Side-chain substitutions in a nanobody directed at a VapC family toxin

The site considered here posed a problem of mixed chemistry. Hydrophobic side chains lay among small polar residues, acidic groups and exposed loop backbone, so a binder had to cover nonpolar surface without leaving buried polar groups unpaired. The target was a type II toxin-antitoxin system VapC family toxin from Betaproteobacteria, and the binder was a 122-residue nanobody. All structures were predicted, and each outcome came from scoring a modelled interface rather than from measurement.

Target sequence: MIAVDSSVLVDMLFAGPNAEASAQTLSETAQVGPLAISEVALAEICAHGDSETTRKTLASLGFIFLPLTESAAIRAGEMSKRYRKNGGTRSRIIADFLIGAHALMQCDGLVTYDTGFHRDYFKGLKVIVPGEQ

Starting nanobody sequence: QVQLVETGGGLVQAGGSLRLSCAASGNIFSKYHVGWYRQAPGKQRELVAAIQYSGYTKYADSVQGRFTISRDNAKNAVYLQMNSLTPEDTAVYFCNALELGGGGGFSFRFYWGQGTQVTVSS

Predicted complex (target, then binder):
């Protein structure tokens, strides 16, 4: 089961700059196992267009809605605190930590464009980047 | 195999208007979204505008308020009305369509046209 970051889905579904690479990577990843989406990623995607169309499209593509566990939420909070202690200043960073913790603790990897962040704070997380062969 | 054909490109003076058309040999414009991309010499291809079958539209910031995407499902065509053109709009413009498959799995197909040249003189 591989989690998908909202940025990849927004790129494919809402005609981002790399929509074809996003779609190809998701298709290849889906051949290995189910694609998962958290409530955090779903909320972000629904901010970009019609939510009913988005939900139906994700369901038709075979995405599994996989909610965060309590332990994943706690881990995200701990890493967010560590990020701020290390001088990190990104606004709204908690969503990125929730997505990373969900992928690390509940899935076998994450498809994302934000490689540096996830590799730095979620050791052992398999990161798949669209367009990287 | 579906084919997309762009028409309506040409040379226009700055401040002028053009209307691009994209016609398809099959009924793909109701599948998910249809978009216009452009590529200037030495630059990467970029999104200009897209329209979903639901009617949701998206525009690049650089064209917001100047360009309008629309479709006519009966004519199997998508249009890009380009107003207030500037030399920075000079590029080859490509029609693109995304088809998302159903039927128990992830499947997709992108279709690209051959492109039409738009040149805006100062």
């Amino acid at each position: 089961m591989i989690a998908v970051d909202s940025s990849v889905l927004v790129d494919m579904l809402f005609a981002g700059p790399n929509a074809e690479a996003s779609a190809q990577t998701l298709s290849e990843t889906a051949q290995v196992g189910p694609l998962a989406i958290s409530e955090v990623a779903l909320a972000e995607i629904c901010a970009h267009g019609d939510s009913e169309t988005t939900r139906k499209t994700l369901a038709s593509l075979g995405f599994i809605f996989l909610p965060l566990t309590e332990s994943a939420a706690i881990r995200a909070g701990e890493m967010s605190k560590r990020y701020r202690k290390n001088g990190g200043t990104r606004s709204r960073i908690i969503a990125d930590f929730l997505i990373g913790a969900h992928a690390l603790m509940q899935c076998d990897g994450l498809v994302t464009y934000d490689t540096g962040f996830h590799r730095d704070y979620f050791k052992g997380l398999k990161v798949i980047v669209p367009g990287e062969q | 195999q579906v084919q997309l054909v762009e028409t309506g490109g040409g040379l226009v003076q700055a401040g002028g208007s053009l209307r691009l058309s994209c016609a398809a040999s099959g009924n793909i414009f109701s599948k998910y979204h249809v978009g216009w991309y452009r590529q200037a010499p030495g630059k990467q291809r970029e999104l200009v505008a897209a329209i979903q079958y639901s009617g949701y539209t998206k525009y690049a910031d650089s064209v917001q308020g100047r360009f309008t995407i629309s479709r006519d499902n009966a004519k199997n065509a998508v249009y890009l009305q380009m107003n207030s053109l500037t030399p920075e709009d000079t590029a080859v413009y490509f029609c693109n369509a995304l088809e998302l498959g159903g039927g128990g799995g992830f499947s997709f197909r992108f279709y690209w046209g051959q492109g039409t040249q738009v040149t805006v003189s100062s």

Residues were numbered sequentially along each chain, not by an antibody scheme. In the starting model, F106 of the binder's CDR3 lay against a largely hydrophobic target patch formed by M12, L26, S27, A30, L35, L61 and F63. Binder F108 and F110 followed the target helix spanning A19 to S27. CDR1 and CDR2 met target M12 to F14, along with G49, T53 and T57. Each trial was made on, and compared with, the best design up to that point, termed the parent.

In trial 1, S54→P/Y56→N in CDR2 was predicted to be strongly deleterious. In the parent, Y56 had rested on target F14 and G49, while S54 only grazed target T53. The variant could not be placed reliably on the target. Loss of the aromatic ring or a proline constraint on the loop could have been responsible.

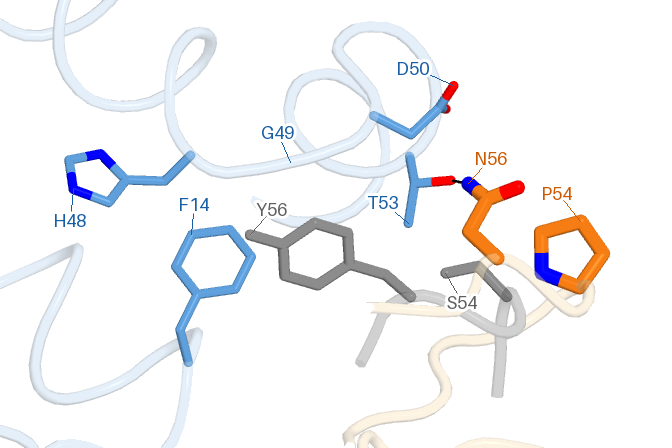
Binder S54→P/Y56→N, with old side chains in gray, new ones in orange, and target F14, H48, G49, D50 and T53 in blue. Throughout, dashed lines are the polar contacts of just the one model drawn; the description keeps to bonds found in a majority of the models.

Trial 2 introduced F108→Y/F110→H in CDR3 and was far inferior by the score. F108 had covered target A23, Q24 and S27, and F110 had covered target A19, E20 and A23. No dependable complex emerged. Both rings facing this helix had become more polar, but the pair alone could not show which change mattered.

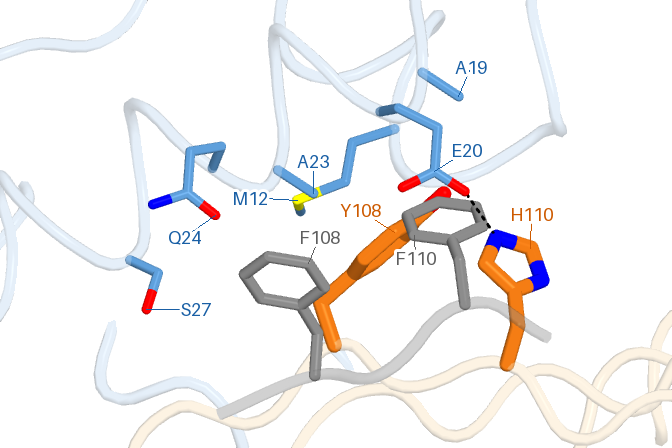
Binder F108→Y/F110→H beside target A19, E20, A23, Q24 and S27.

The CDR3 pair L98→P/F108→L, in trial 3, was predicted to be severely damaging. L98 had made only glancing contact with target M12, whereas F108 had lain flush against the helix. The variant's binding mode was uncertain. Proline may have distorted the base of the loop, or leucine may have covered the helix less well than a ring.

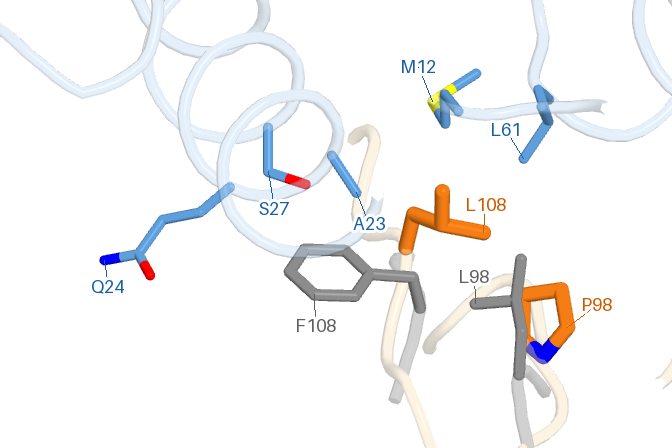
Binder L98→P/F108→L with target M12, A23, Q24, S27 and L61.

Trial 4 made the single CDR2 substitution Q52→R, which was predicted to be highly deleterious. The glutamine had hydrogen-bonded to the backbone of target L13 and leaned on target F14. The longer, charged side chain was apparently not accommodated in this parent, although without a trustworthy model the cause remained unclear.

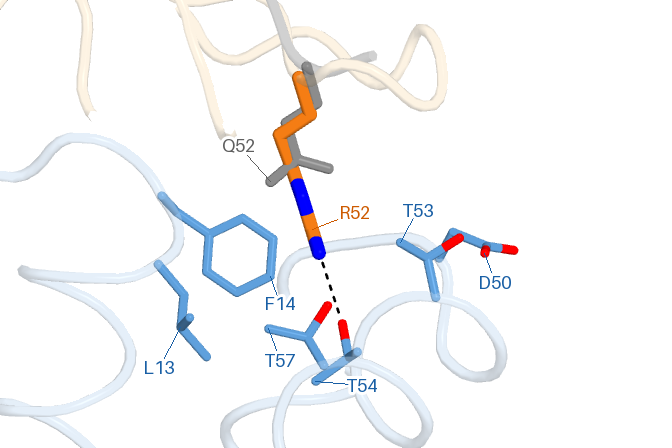
Binder Q52→R near target L13, F14, D50, T53 and T54.

F110→H alone, in trial 5, was markedly inferior by the score. The phenylalanine had lain over target A19, E20 and A23, and its replacement left no well-defined complex. This alanine-rich surface probably suited a nonpolar ring better than the smaller, more polar imidazole. The substitution was sufficient to account for the outcome of trial 2.

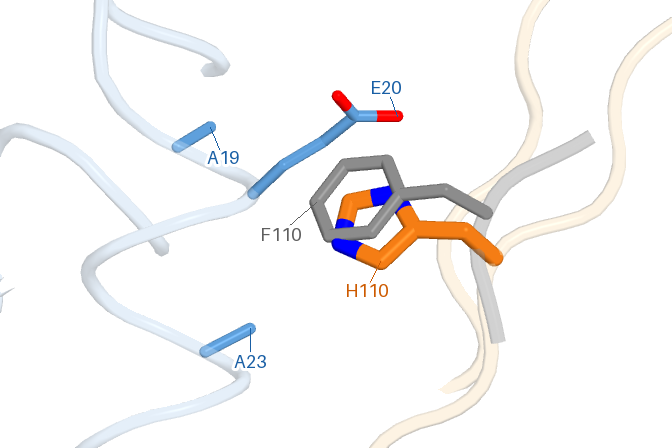
Binder F110→H opposite target A19, E20 and A23.

Trial 6 combined CDR1 and CDR3 substitutions, Y32→N/F106→L, and was predicted to be very damaging. Y32 had contacted target L13 and T57, and F106 had occupied the broad hydrophobic patch. The variant lacked a reliable orientation. Both changes removed aromatic surface from nonpolar partners, and either might have caused the decline.

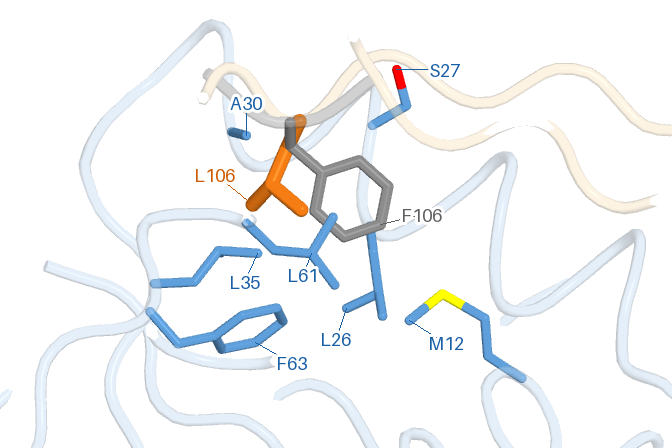
Binder F106→L among target M12, L26, S27, A30, L35, L61 and F63.

F108→Y alone, in trial 7, was predicted to be beneficial. Tyrosine met the same target residues as phenylalanine had, A23, Q24 and S27, so these contacts did not explain the gain. Plausibly, the ring preserved the packing while its hydroxyl suited the polar glutamine and serine. The variant became the parent, and Y108 was carried forward.

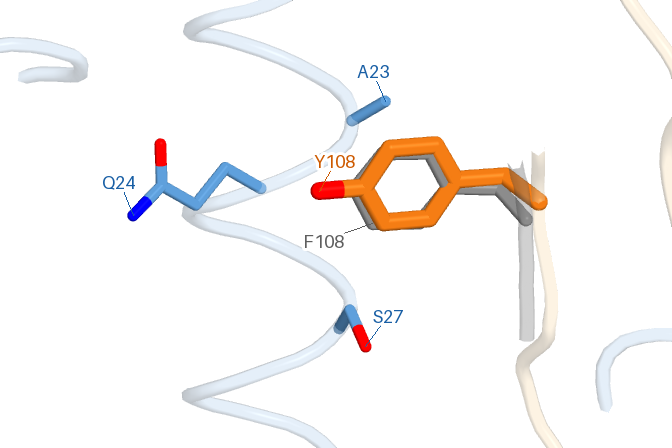
Binder F108→Y against target A23, Q24 and S27.

Trial 8 altered the same position with Y108→H and was far inferior by the score. The tyrosine's packing on target A23, Q24 and S27 gave way to an unresolved arrangement. Polarity alone therefore seemed insufficient here, and the variants at this position were consistent with a need for a six-membered aromatic ring.

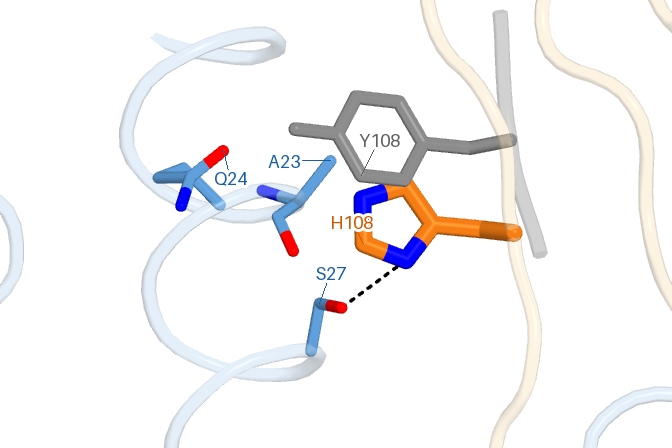
Binder Y108→H against target A23, Q24 and S27.

For trial 9, the CDR2 pair S54→A/Y56→A was predicted to be strongly deleterious. S54 had packed against target T53 in this parent, whereas A54 touched target D50. A56 kept no stable contact in place of the tyrosine's with target F14 and G49. Binder framework Y37 gained a hydrogen bond to the backbone of target G16, evidently too little to compensate. The missing ring was a likely cause, though it was not isolated.

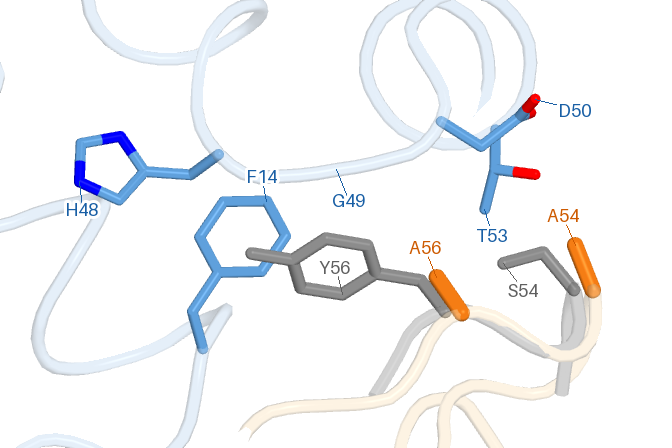
Binder S54→A/Y56→A with target F14, H48, G49, D50 and T53.

Trial 10 placed S107→T/F110→R in CDR3, a combination predicted to be severely damaging. S107 had only brushed target L61, while F110 had covered target A19, E20 and A23. Arginine might in principle have paired with that glutamate, but no credible complex was obtained. As in trial 5, losing the nonpolar ring probably mattered, although a contribution from threonine could not be excluded.

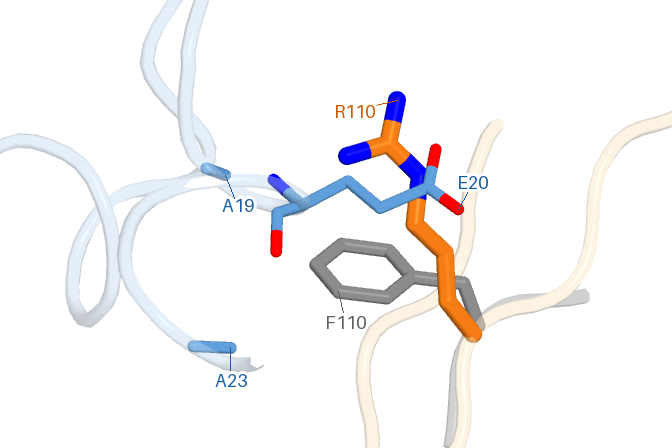
Binder F110→R beside target A19, E20 and A23.

With L100→I/Y108→F in CDR3, trial 11 was greatly inferior by the score. I100 kept the leucine's contact with target L61 and added target T57, while F108 retained target A23 and S27 but lost Q24. Elsewhere, binder R45 lost a salt bridge to target E20, and binder Y56 and K58 no longer packed against target F14. Reversing trial 7 presumably explained part of the decline, and the branched isoleucine may have added to it by shifting the fit.

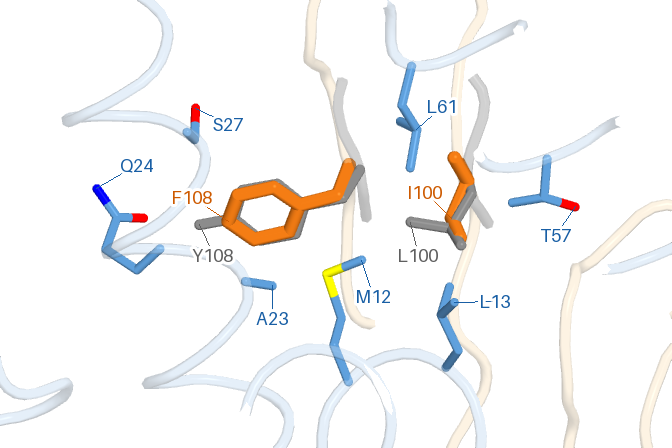
Binder L100→I/Y108→F with target A23, Q24, S27, T57 and L61.

In trial 12, L98→Y in CDR3 was predicted to be deleterious. Leucine had packed against target M12, whereas tyrosine hydrogen-bonded to the backbone of target M12 and A15 and rested on the latter. Binder Y37 also bonded to the backbone of target G16, and binder L100 reached target M12 and L13. However, binder Y32 left target L13 and T57, and the R45 salt bridge disappeared. The bulkier residue appeared to gain its contacts at the expense of more useful ones.

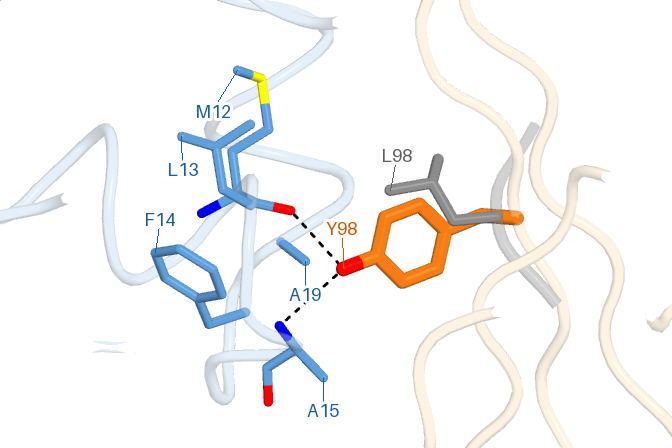
Binder L98→Y near target M12, L13, F14, A15 and A19.

Trial 13, Y56→I in CDR2, was predicted to be highly damaging. Isoleucine still touched target G49 but no longer reached target F14. Binder K58 also lost its packing on F14, as did binder S54 on target T53. This isolated change suggested that hydrophobicity was not enough, and that the reach and flat face of tyrosine helped seat CDR2.

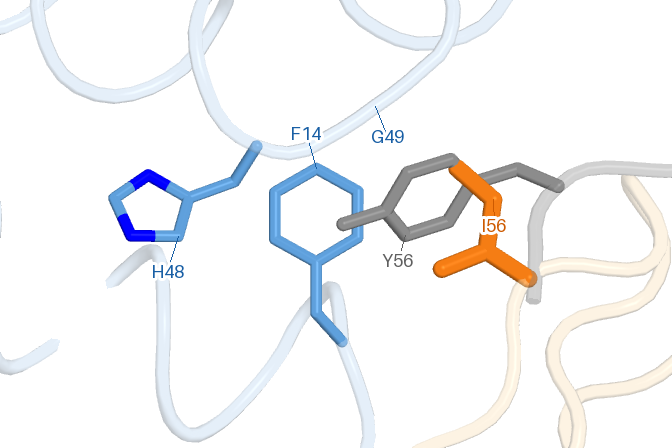
Binder Y56→I beside target F14, H48 and G49.

Y32→K/Y53→L, spanning CDR1 and CDR2 in trial 14, was far inferior by the score. Y32 had lain on target L13 and T57, and Y53 on target T53, but neither replacement held a persistent contact. Binder L100 gained target M12 and T57, while binder R45 lost its salt bridge and binder K58 lost its packing and backbone hydrogen bond with target F14. One or both rings probably supported the wider interface.

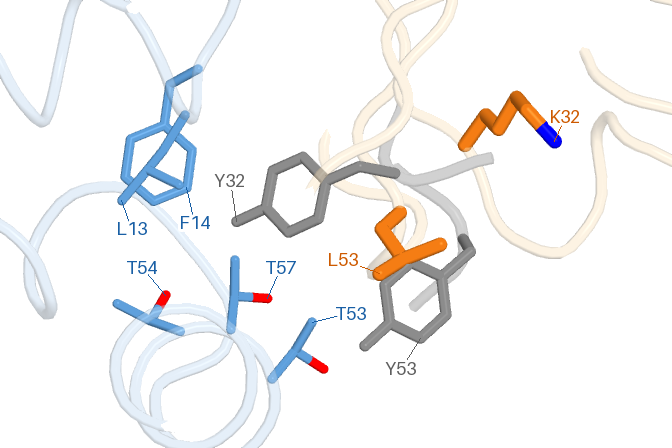
Binder Y32→K/Y53→L with target L13, F14, T53, T54 and T57.

Trial 15 introduced two positive charges, Y56→R/F110→K, and was predicted to be strongly deleterious. It removed the rings that had covered target F14 and G49 and target A19, E20 and A23, and the resulting orientation was indeterminate. Despite nearby acidic residues, charge seemed a poor replacement for aromatic packing, though the two effects were not separated.

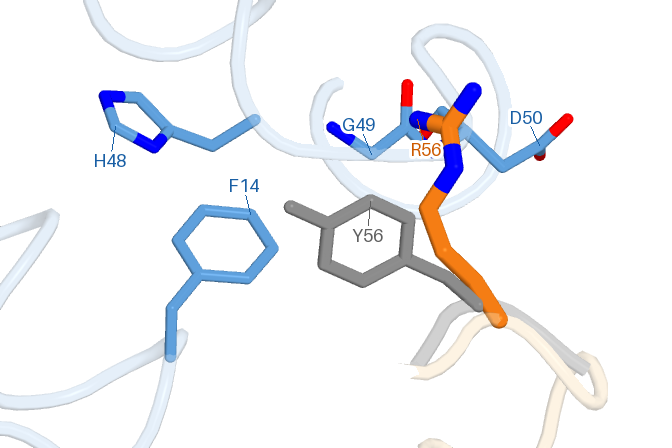
Binder Y56→R, with the variant laid onto the parent's pose, near target F14, H48, G49 and D50.

In trial 16, Q52→M was markedly inferior by the score. Methionine preserved packing on target F14, but its side chain could not donate the hydrogen bond to the backbone of target L13. Binder H33 instead bonded to that backbone and packed against L13, while binder Y32 lost target L13 and T57 and the R45 salt bridge was broken. A donor at position 52 may thus have helped keep CDR1 in register, although trial 4 showed that a donor was no guarantee.

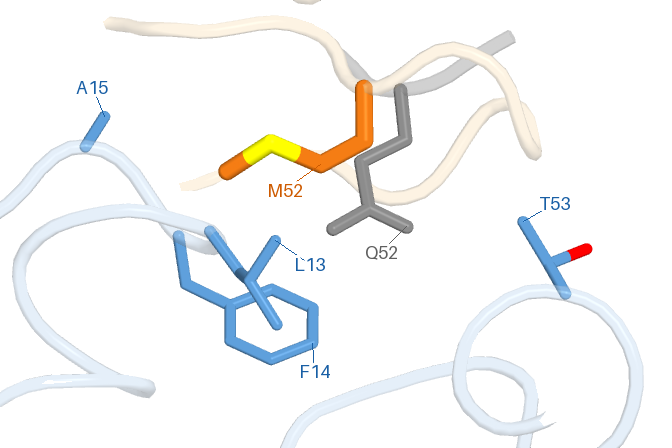
Binder Q52→M near target L13, F14, A15 and T53.

Trial 17 joined CDR1 and CDR2 substitutions, H33→Y/Q52→R, and was predicted to be advantageous. Y33 kept the histidine's packing on target A15 but not its hydrogen bond to the backbone of target M12. R52 preserved the glutamine's contacts with target L13 and F14, and added packing and a salt bridge with target D50 and a hydrogen bond to target T54. Binder S54 and Y56 also engaged D50, and binder Y32 bonded to the L13 backbone, although the R45 salt bridge was lost. Both substitutions were retained. Since Q52→R had been far inferior in trial 4, its value apparently depended on Y33, Y108 or both.

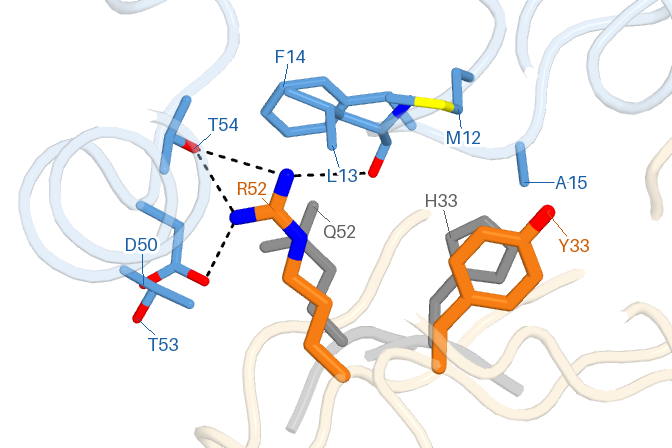
Binder H33→Y/Q52→R with target M12, L13, F14, A15, D50 and T54.

The best design overall carried H33→Y/Q52→R/F108→Y. It was far superior to the starting nanobody by the score, and its interface was predicted with confidence.

Final nanobody sequence: QVQLVETGGGLVQAGGSLRLSCAASGNIFSKYYVGWYRQAPGKQRELVAAIRYSGYTKYADSVQGRFTISRDNAKNAVYLQMNSLTPEDTAVYFCNALELGGGGGFSYRFYWGQGTQVTVSS

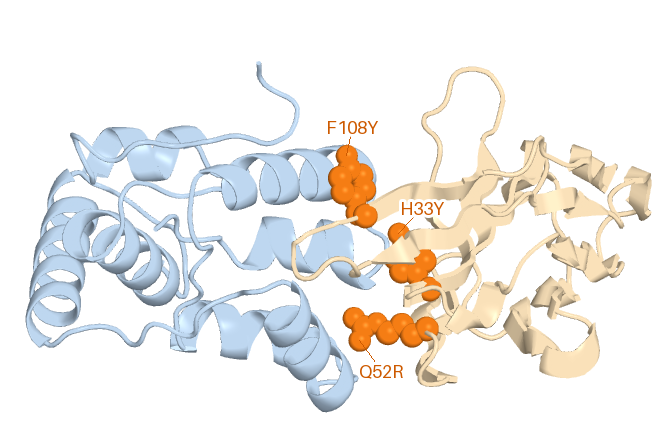
The whole final complex, with the target in pale blue, the binder in pale orange and the side chains that differ from the start as orange spheres.

Taken together, the predictions favored a largely aromatic binding surface. In CDR3, this meant F106 on the hydrophobic patch, phenylalanine at 110 over target A19 and A23, and tyrosine at 108 beside target Q24 and S27. In the other loops, it meant tyrosine at 56 against target F14, with binder Y32 and Y53 covering target L13, T57 and T53, although binder positions 32, 53 and 106 were changed only in pairs. Position 52 was best served by a hydrogen-bond donor to the target L13 backbone, with arginine also reaching target D50 when binder Y33 and Y108 were present. The predictions disfavored replacing the rings at 56, 108 and 110 with smaller, aliphatic or charged side chains, as well as both proline-containing pairs and a tyrosine at 98, whose new hydrogen bonds came with a loss of existing packing.